Interviewer: What is the target?

Designer: A protein containing a peptidase S1 domain, and the sequence used may be just that domain. The family is that of the trypsin-like serine proteases, enzymes that cut other proteins. The binder is a minibinder of 80 residues. Structures and outcomes alike are computed: binding is estimated from predicted interface scores, and none of it has been measured.

Interviewer: These are the starting sequences.

Target: MTVLRASAVTAAACAAVLATALPSSAINSYNATPAPERTEVGALIATWDNDGDPTTPDRVDWVCSGTMIDADTFLTAAHCTTDWPDNVKFYVSLDQDVQAGLDAAAKKYPGDPAAQASAVAVQGTAHSHPDYPGPSSDPHDISVIELPATQVKARWTFTPATLPTADQLGALGPQGLNSTDWFVAGYGTQEAQRGPGGQTHPGGGVRMKAPVTYNALNDAWVRLGMTAPQGNGGACYGDSGGPNFAVIGGRNVLAATTITGDGPCYATNVSYRLDTPGARAFLAPFVKLP

Starting binder: MNFDALSEDEVMKELKKMMKRLKRGMKRAKSEEQYKQFKRLYKLLKVYYKHLKKGFGVGNIYRFLADAKKALKRAEKALR

Computed backbone of the complex, before any changes:
């Protein structure tokens, strides 16, 4: 149930063009809950030199989501780690609220993007799938960030996610997939809302989770339904690279990573399967696969 | 893959409109400082635009879009 508050509208009339934003966080607001317990789920932060001018500050932003799959390996999407300016640097945060942390860091370390990112995150090295972008049959939209394990351990406690066995989703079959519970997690924005400046997606930067339902399985991807009347939430902008968990045998299996969906974030989640030969071939150098 | 193809939506349309306005501002800038102001914002929007075409990446896009609209309006007002 989405609550449109008269007080939120009143605050928008008094404050700024943006004031109609609801105080909410990542994953669209339908049936979404905070996910402080999903400590393996994190935000990908990027810093980059936007204009090559040393007199202007570099950019810092959280850009995607991802999941720790080992003590030192963060799984995300290749579209999150490619096509940045040449001197991009990547950081991973497992904090529950990365946006508040970055806002505070910007005040504390003005003009210092490395200090800002380091205040909330640990720097890592990206390894994007070398064949990204691939064809629709396997887009190769997968990437890992290798992290210094001692720095990660010094800041956070987590249990790495359980990766799927080979073709675990295919082995469930249509009946098994239809009866499997799914949920997504991430730091992305809420669903589209209308405000004084047009359509907005308020919130973001806080780890949330929401149930989703199985819809379709293809060679490289899974489609999950996000419709609120069915008790679902779902992924939105900034959730890319984040986990899609399937509950199999009483365990949360990291079955896929969020790639895309519909623009308003109301109906569809489209995700890259991790149980396929292609995904497993990419991951094998970085992590022990089950 | 049908799922990785971006369809036109309001965010992408707004970014394209702002990028077009920024190109116009660069062309009409009265000083090197004004030109650089438009160019810097254009390059920043282009980074976000390119990533949005590829999927649900680029996390804080709506906060960015709101801030960019304000910066664009200020830069255009200074041309007058």
């Amino acid at each position: 149930m989405t609550v449109l508050r008269a007080s939120a509208v009143t605050a928008a009339a008094c404050a700024a063009v943006l004031a109609t934003a609801l105080p909410s966080s990542a994953i669209n607001s339908y049936n979404a809950t905070p996910a402080p317990e999903r400590t393996e789920v994190g935000a990908l932060i990027a810093t980059w030199d936007n204009d090559g001018d040393p007199t202007t500050p570099d950019r810092v932003d959280w850009v995607c989501s991802g999941t720790m799959i080992d003590a030192d390996t963060f799984l995300t999407a290749a579209h999150c780690t490619t096509d940045w300016p040449d001197n991009v640097k990547f950081y991973v945060s497992l904090d529950q609220d990365v946006q508040a942390g970055l806002d505070a860091a910007a005040k504390k370390y003005p003009g210092d993007p490395a200090a800002q990112a380091s205040a909330v995150a640990v720097q890592g090295t990206a390894h994007s799938h070398p064949d990204y972008p691939g064809p629709s049959s396997d887009p190769h939209d997968i990437s890992v960030i290798e992290l210094p394990a001692t720095q990660v351990k010094a800041r956070w406690t987590f249990t790495p996610a359980t990766l799927p066995t080979a073709d675990q989703l295919g082995a469930l079959g249509p009946q098994g997939l239809n009866s499997t519970d799914w949920f997504v997690a991430g730091y992305g924005t809420q669903e589209a809302q209308r405000g004084p400046g047009g359509q907005t997606h308020p919130g973001g930067g806080v780890r949330m989770k929401a149930p989703v339902t199985y819809n379709a399985l293809n060679d490289a991807w899974v489609r999950l339904g996000m419709t609120a009347p069915q008790g679902n939430g779902g992924a939105c902008y900034g959730d890319s690279g984040g986990p899609n968990f399937a509950v199999i045998g009483g365990r949360n299996v990291l079955a896929a990573t969020t790639i895309t969906g519909d623009g308003p974030c109301y109906a569809t989640n489209v995700s890259y399967r991790l149980d396929t030969p292609g995904a497993r071939a990419f991951l094998a150098p970085f992590v022990k696969l089950p | 893959m049908n799922f990785d193809a971006l369809s036109e939506d309001e965010v992408m349309k707004e970014l394209k409109k702002m990028m077009k306005r920024l190109k116009r501002g660069m062309k009409r800038a009265k000083s090197e400082e004004q030109y650089k102001q438009f160019k810097r914002l254009y390059k920043l929007l282009k980074v976000y635009y390119k990533h949005l075409k590829k999927g649900f990446g680029v996390g804080n896009i709506y906060r960015f879009l709101a801030d960019a609209k304000k910066a664009l309006k200020r830069a255009e007002k200074a041309l007058r």

Interviewer: Where on the target does the binder sit?

Designer: Over a site that mixes aromatic, acidic and polar surface. The loop between binder helices 2 and 3 goes deepest: its Phe56 packs among target residues Ala235, Cys236, Tyr237, Ser240 and Gly261. Helix 2 lies near the target's Trp48, Asp83 and Trp84, and helix 3 begins beside its Thr200 and His201.

Interviewer: Start with K70M. Lys70 is on helix 3 and has no steady contact with the target. How is the thermodynamic favourability of binding affected?

Designer: It is predicted to be essentially unaffected, so the parent sequence stays. Met70 makes no steady contact either. A residue that touches nothing probably has little to lose.

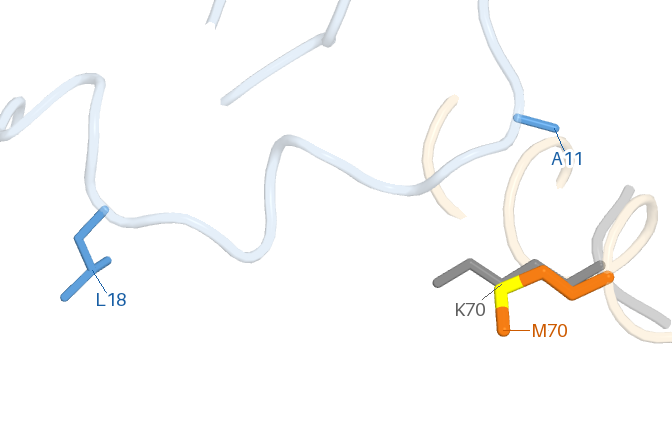
Close-up of K70M, old side chain gray and new one orange, with the target's Ala11 and Leu18 in blue. The close-ups each come from a single predicted structure, whose polar contacts are dashed; a bond that most other predictions lack is treated as absent in the text.

Interviewer: Now the trial of F3Y/K50Y/H51F. Phe3 packs on the target's Trp221, and Lys50 has no steady contact. His51 hydrogen-bonds to the backbone of the target's His79 and packs on Asp83 and Trp84. With respect to the target, does this variant bind more tightly than the parent sequence?

Designer: No; predicted binding is far weaker, and the parent sequence is kept. The model gives no dependable placement for the new side chains, so their contacts can't be read. Phe51 cannot make His51's side-chain hydrogen bond, which may contribute, but three substitutions came together and none can be blamed alone.

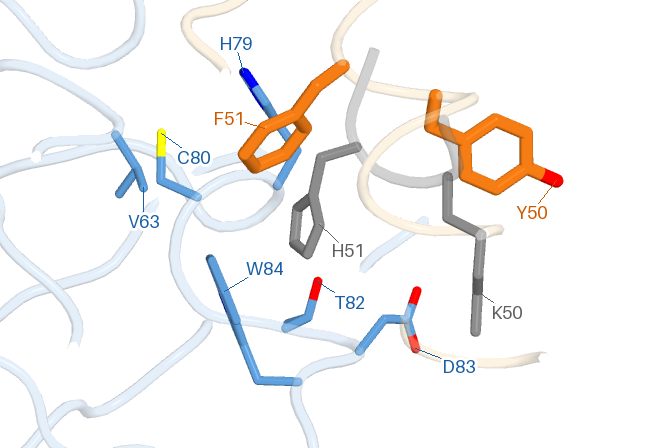
Close-up of K50Y and H51F, with target residues including His79, Asp83 and Trp84.

Interviewer: F3I/K43H, then. Phe3 still packs on the target's Trp221, while Lys43, on helix 2, only grazes Asn50 and Asp51. Had the designers chosen this pair, would the binder have held onto the target more firmly?

Designer: No, about as firmly as before, by the prediction; the parent sequence is unchanged. Ile3 loses steady contact and His43 just brushes the target's Asn50. Both old contacts were at the margin of the interface, which probably explains the small effect.

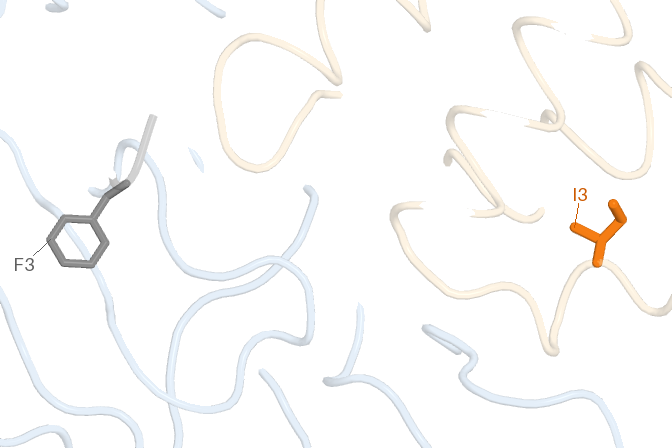
Close-up of F3I, the old binder laid onto the new pose, with no target residue near enough to be drawn.

Interviewer: Next, H51K/F56W. You've described His51's contacts. Phe56 packs on a ring of target residues from Ala235 to Cys265, and its backbone bonds to Gly238, Ser240 and Ile259. If both substitutions were made, would you call the result a stronger or weaker binder?

Designer: Stronger, by prediction, and it becomes the parent sequence. The side chain of Lys51 hydrogen-bonds to the backbone of the target's His79 and Thr82. Trp56 keeps most of the old packing, adds Thr258 and Asn269, and retains backbone bonds to all three residues. A larger aromatic ring may fill this pocket better, though the trial can't divide the credit between the two.

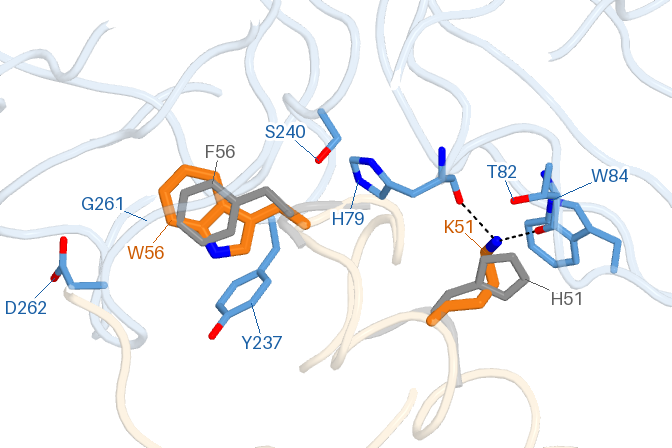
Close-up of H51K and F56W, with target residues including His79, Thr82, Trp84 and Tyr237.

Interviewer: Y62D is a single substitution. Tyr62, at the start of helix 3, packs on the target's Gln199, Thr200 and His201. Tell me what it does to affinity for the target.

Designer: It raises it by a large margin, according to the prediction, so Asp62 joins the parent sequence. The shorter side chain still packs on Thr200 and His201 and now hydrogen-bonds to the backbone of His201. Elsewhere, the binder's Glu10 gains a salt bridge with the target's Arg194. A small acid seems to suit this polar stretch better than a bulky ring.

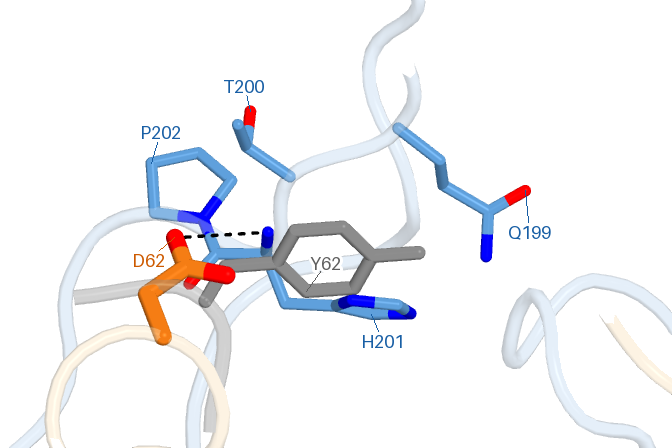
Close-up of Y62D, with the target's Gln199, Thr200, His201 and Pro202.

Interviewer: G59Y: Gly59, in the loop, has no side chain, but its backbone pairs with that of the target's Val63. Would the Tyr59 variant hurt the binder's grip on the target?

Designer: Yes, it is predicted to weaken binding, and the parent sequence stays. Tyr59 packs on the target's Trp48, Asp61 and Val63, but the backbone pairing is gone. The likely reason is that the bulky side chain doesn't fit where the two backbones meet.

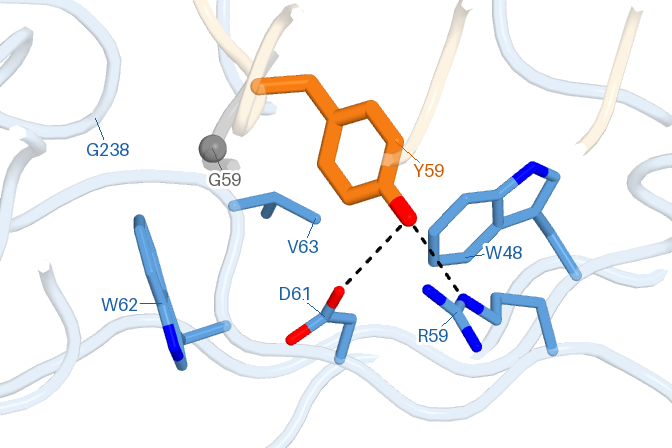
Close-up of G59Y, with target residues including Trp48, Asp61, Trp62 and Val63.

Interviewer: Then E32K. Glu32, on helix 2, has no steady contact with the target. How is the thermodynamic favourability of binding affected?

Designer: It is predicted to go down, so the substitution is dropped. Lys32 touches nothing steadily either, and the binder's Arg63 even gains a salt bridge with the target's Asp103. The contacts don't explain this result.

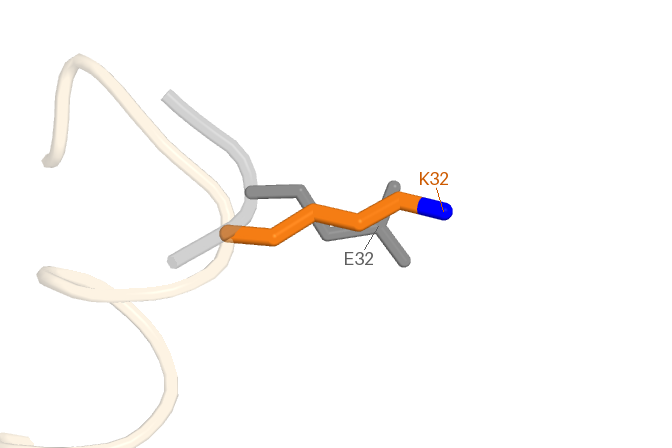
Close-up of E32K, the old binder laid onto the new pose, with no target residue near enough to be drawn.

Interviewer: D67N changes very little in size. Asp67, on helix 3, hydrogen-bonds to the target's Asn50 and forms a salt bridge with its Arg59. Does this variant bind more tightly than the parent sequence?

Designer: No; modelled binding is far weaker, and Asp67 stays. Asn67 has no steady contact, the whole pose shifts, and the binder's Lys54 loses its salt bridge with the target's Asp83. Asparagine is neutral, so it can't form the salt bridge to Arg59, which is probably the main loss.

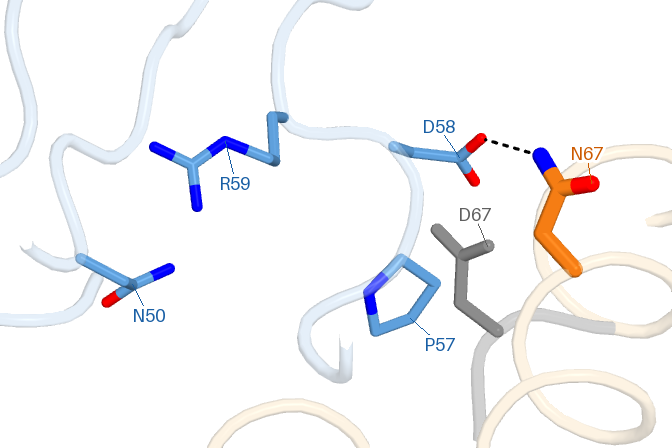
Close-up of D67N, with the target's Asn50, Pro57, Asp58 and Arg59.

Interviewer: A triple, L52S/W56S/G59R. Leu52 only grazes the target's Tyr237, Trp56 fills the pocket, and Gly59 pairs with Val63. Had the designers chosen it, would the binder have held on more firmly?

Designer: No, far less firmly, the prediction says, and the parent sequence is retained. Ser52 touches nothing steadily. Ser56 keeps only a backbone bond to the target's Ser240. Arg59 gains a salt bridge with Asp61 and still pairs with Val63, yet the pose shifts. Emptying the pocket of its aromatic ring is a plausible cause, but the trial doesn't isolate it.

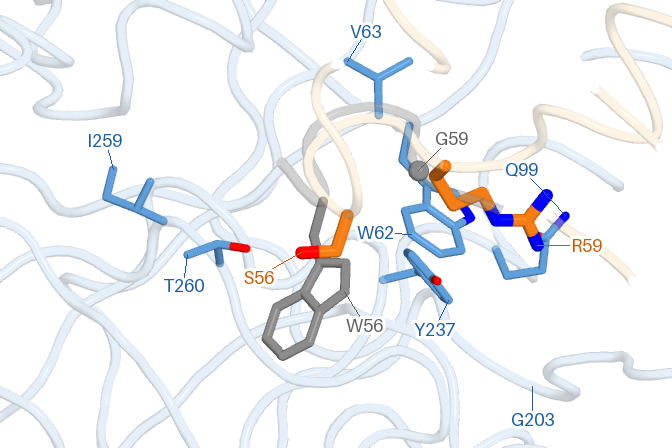
Close-up of W56S and G59R, with target residues including Trp62, Val63, Tyr237 and Thr260.

Interviewer: L6M/K51Q. Leu6 packs on the target's Gly261. Lys51 bonds to the backbone of His79 and Thr82 and packs on Asp83 and Trp84. If these were made, would the result be a stronger or weaker binder?

Designer: Weaker, by prediction, so both are left out. Met6 and Gln51 each make only glancing contact, and the binder's Lys54 loses its salt bridge with Asp83. Glutamine is shorter than lysine and uncharged, which may suit this acidic spot less, though Met6 shares the trial.

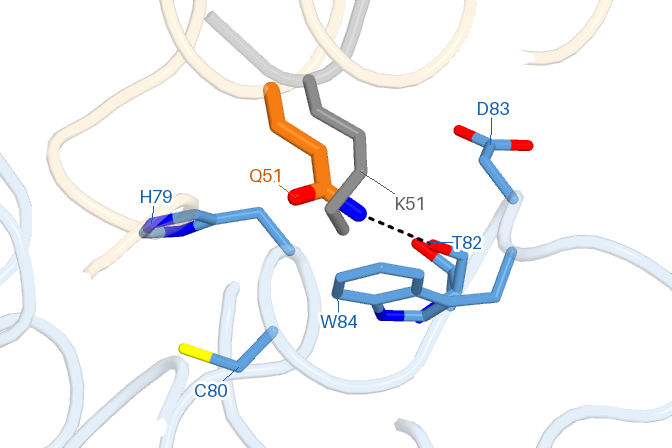
Close-up of K51Q, with target residues including His79, Thr82, Asp83 and Trp84.

Interviewer: Suppose the same pair comes with a third change: L6M/K51Q/N60Q. Asn60, in the loop, packs on the target's Trp62. Tell me what that does to affinity for the target.

Designer: It is expected to lower it greatly, and the parent sequence stands. Met6 has no steady contact and Gln51 packs only on Trp84. Gln60 still packs on Trp62 and adds a hydrogen bond to the backbone of the target's Gly203. Only N60Q separates this trial from the previous one, so Gln60 seems to do further harm in that company, despite its extra bond. The contacts don't show why.

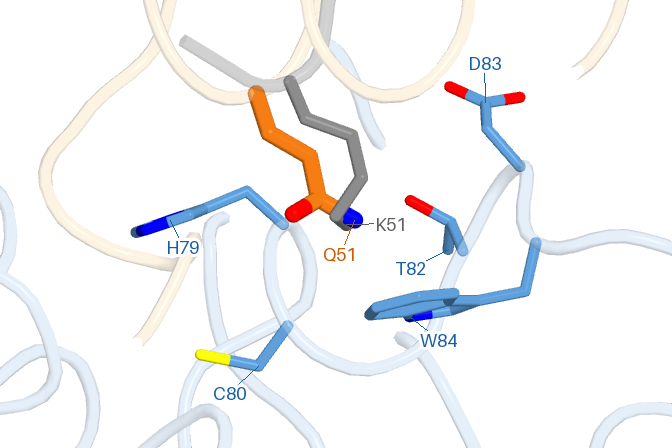
Close-up of K51Q in the triple variant, with target residues including His79, Thr82, Asp83 and Trp84.

Interviewer: F3I returns, now with K54R. In the current parent sequence, Phe3 packs on the target's Pro139, Ile259 and Val270. Lys54 packs on His79 and forms a salt bridge with Asp83. Would F3I/K54R hurt the binder's grip on the target?

Designer: No, predicted binding holds about steady, and the parent sequence doesn't change. Ile3 packs on the target's Trp221, Thr260 and Val270. Arg54 packs on His79 and Pro133 but loses the salt bridge. One set of greasy contacts replacing another may be roughly an even trade at position 3.

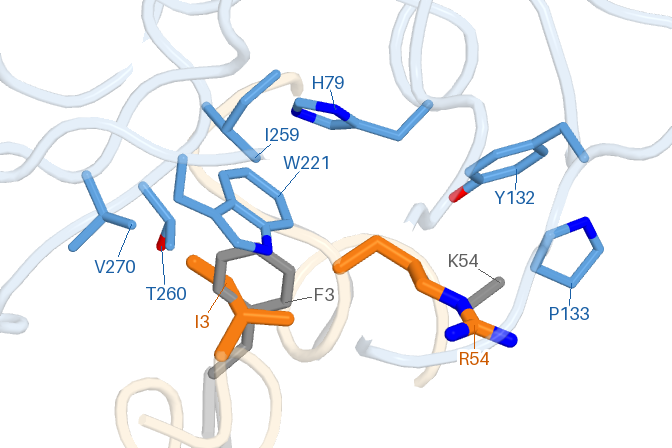
Close-up of F3I and K54R, with target residues including His79, Pro133, Trp221 and Val270.

Interviewer: D9E/D62P. Asp9, on helix 1, hydrogen-bonds to the target's Tyr237 and packs on Gly263. Asp62 has its contacts with Thr200 and His201. How is the thermodynamic favourability of binding affected?

Designer: It goes down sharply in the prediction, so both aspartates remain. Neither Glu9 nor Pro62 keeps a steady contact, and the pose shifts. Proline can't replace the hydrogen bond from Asp62's side chain, a likely part of the loss, but D9E came along with it.

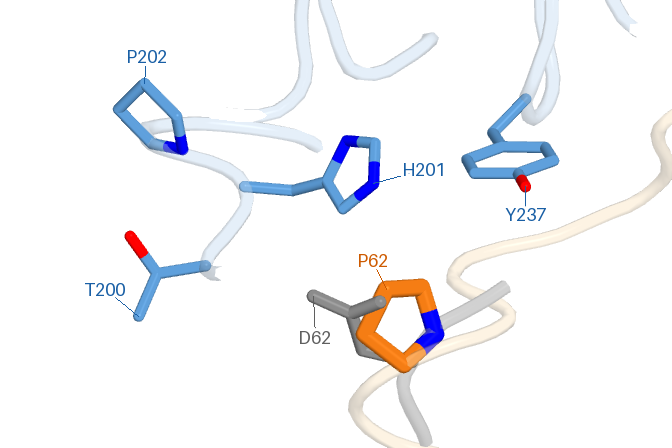
Close-up of D62P, with the target's Thr200, His201, Pro202 and Tyr237.

Interviewer: M1L/K50R/N60W. Met1 packs on the target's Trp221 and Val270, Lys50 now has a salt bridge with Asp83, and Asn60 packs on Trp62. Does this variant bind more tightly than the parent sequence?

Designer: No, predicted binding is essentially unchanged, and the parent sequence carries on. Leu1 loses steady contact, while Arg50 keeps the salt bridge. Trp60 packs on Trp62, Val63, Tyr237 and Gly238, but the pose shifts, and the binder's Asp9 and Glu10 lose their polar contacts. Gains and losses may simply cancel.

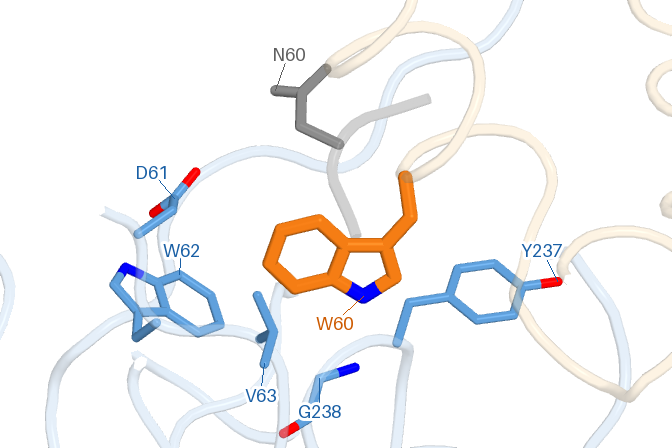
Close-up of N60W, the old binder laid onto the new pose, with target residues including Trp62, Val63 and Tyr237.

Interviewer: Back to Gly59 and its backbone pairing with Val63, this time with G59E. Had the designers chosen it, would the binder have held on more firmly?

Designer: No, far less firmly, as modelled, and glycine stays. Glu59 packs on the target's Cys64 and hydrogen-bonds to Ser240 and to the backbone of Gly238. Even so, the pairing with Val63 disappears and the pose shifts. The new bonds apparently don't repay the cost of putting a side chain there.

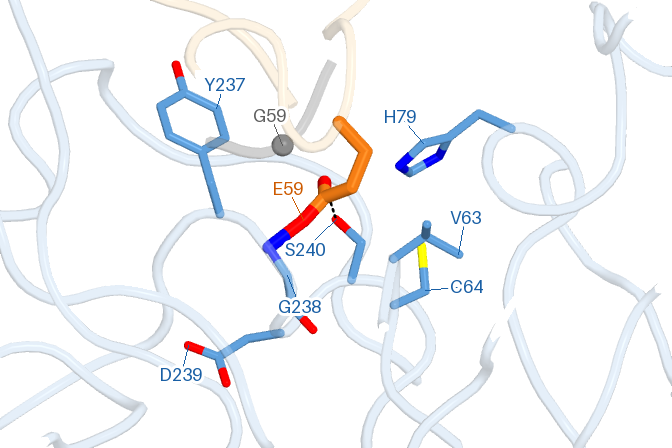
Close-up of G59E, the old binder laid onto the new pose, with target residues including Val63, Cys64, Gly238 and Ser240.

Interviewer: E8M/Q37A/E76D. Glu8, Gln37 and Glu76, one on each helix, all lack steady contact with the target. If these were made, would you call the result a stronger or weaker binder?

Designer: Stronger, by prediction, and it becomes the parent sequence. Met8 now packs on the target's Tyr237, while Ala37 and Asp76 touch nothing steadily. The binder's Arg74 gains a hydrogen bond to the backbone of Asp51, although Asp9 and Glu10 lose their contacts. Met8's greasy packing against an aromatic ring may help, but the three weren't separated.

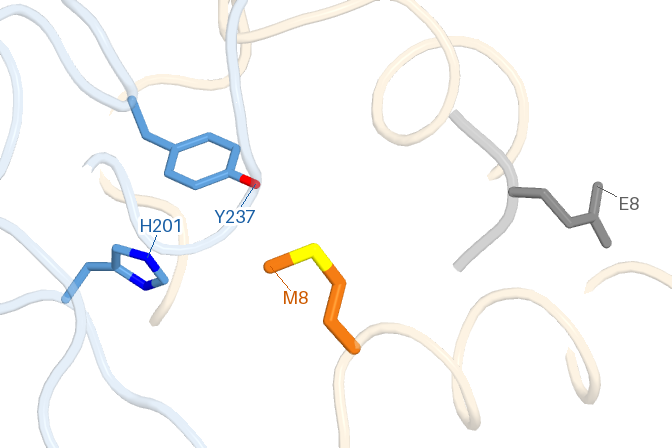
Close-up of E8M, the old binder laid onto the new pose, with the target's His201 and Tyr237.

Interviewer: With every trial told, which design is the overall best?

Designer: This one. It carries E8M, Q37A, H51K, F56W, Y62D and E76D, and its predicted binding is far better than the starting design's.

Final binder: MNFDALSMDEVMKELKKMMKRLKRGMKRAKSEEQYKAFKRLYKLLKVYYKKLKKGWGVGNIDRFLADAKKALKRADKALR

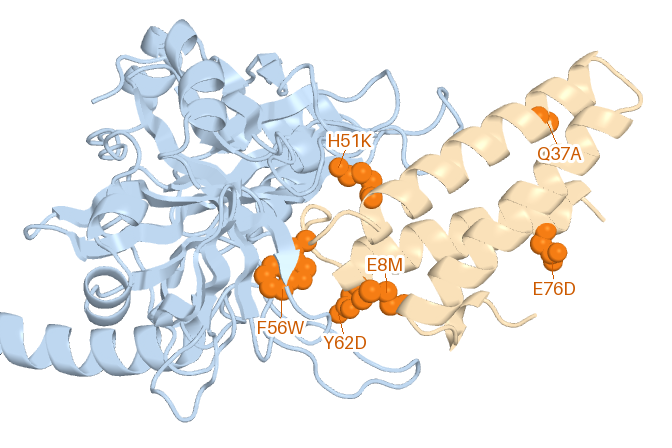
The whole final complex, target pale blue and binder pale orange, with the side chains that differ from the start as orange spheres.

Interviewer: So what does this target want from a binder?

Designer: The predictions favor a large aromatic at position 56, in the pocket lined by the target's Ala235, Tyr237 and Gly261. Trp56 arrived in a stronger pair, and Ser56 appeared in a far weaker triple, so the support is good but not isolated. The clearest evidence is for two acids, each tested alone: Asp62 beside His201, and Asp67 facing Arg59 and Asn50, where even neutral asparagine costs a great deal.

Position 59 favors glycine, whose backbone pairs with Val63. Tyrosine and glutamate both lose on their own, and arginine fails in company. Around the target's Asp83, positive charge looks suitable: lysine at 51 fares better than glutamine, though L6M accompanied that change both times, and position 50 accepts lysine or arginine. Position 60 is best left as asparagine; glutamine appears harmful, and tryptophan brought no net gain in its trial.

Positions 3, 43, 54 and 70 tolerate the swaps that left binding level, so they offer little leverage. Met8 is promising but unproven alone. What to avoid is a side chain at 59, the loss of the acid at 62 or 67, and the assumption that a residue without contacts is free to change: E32K weakens predicted binding for no visible reason.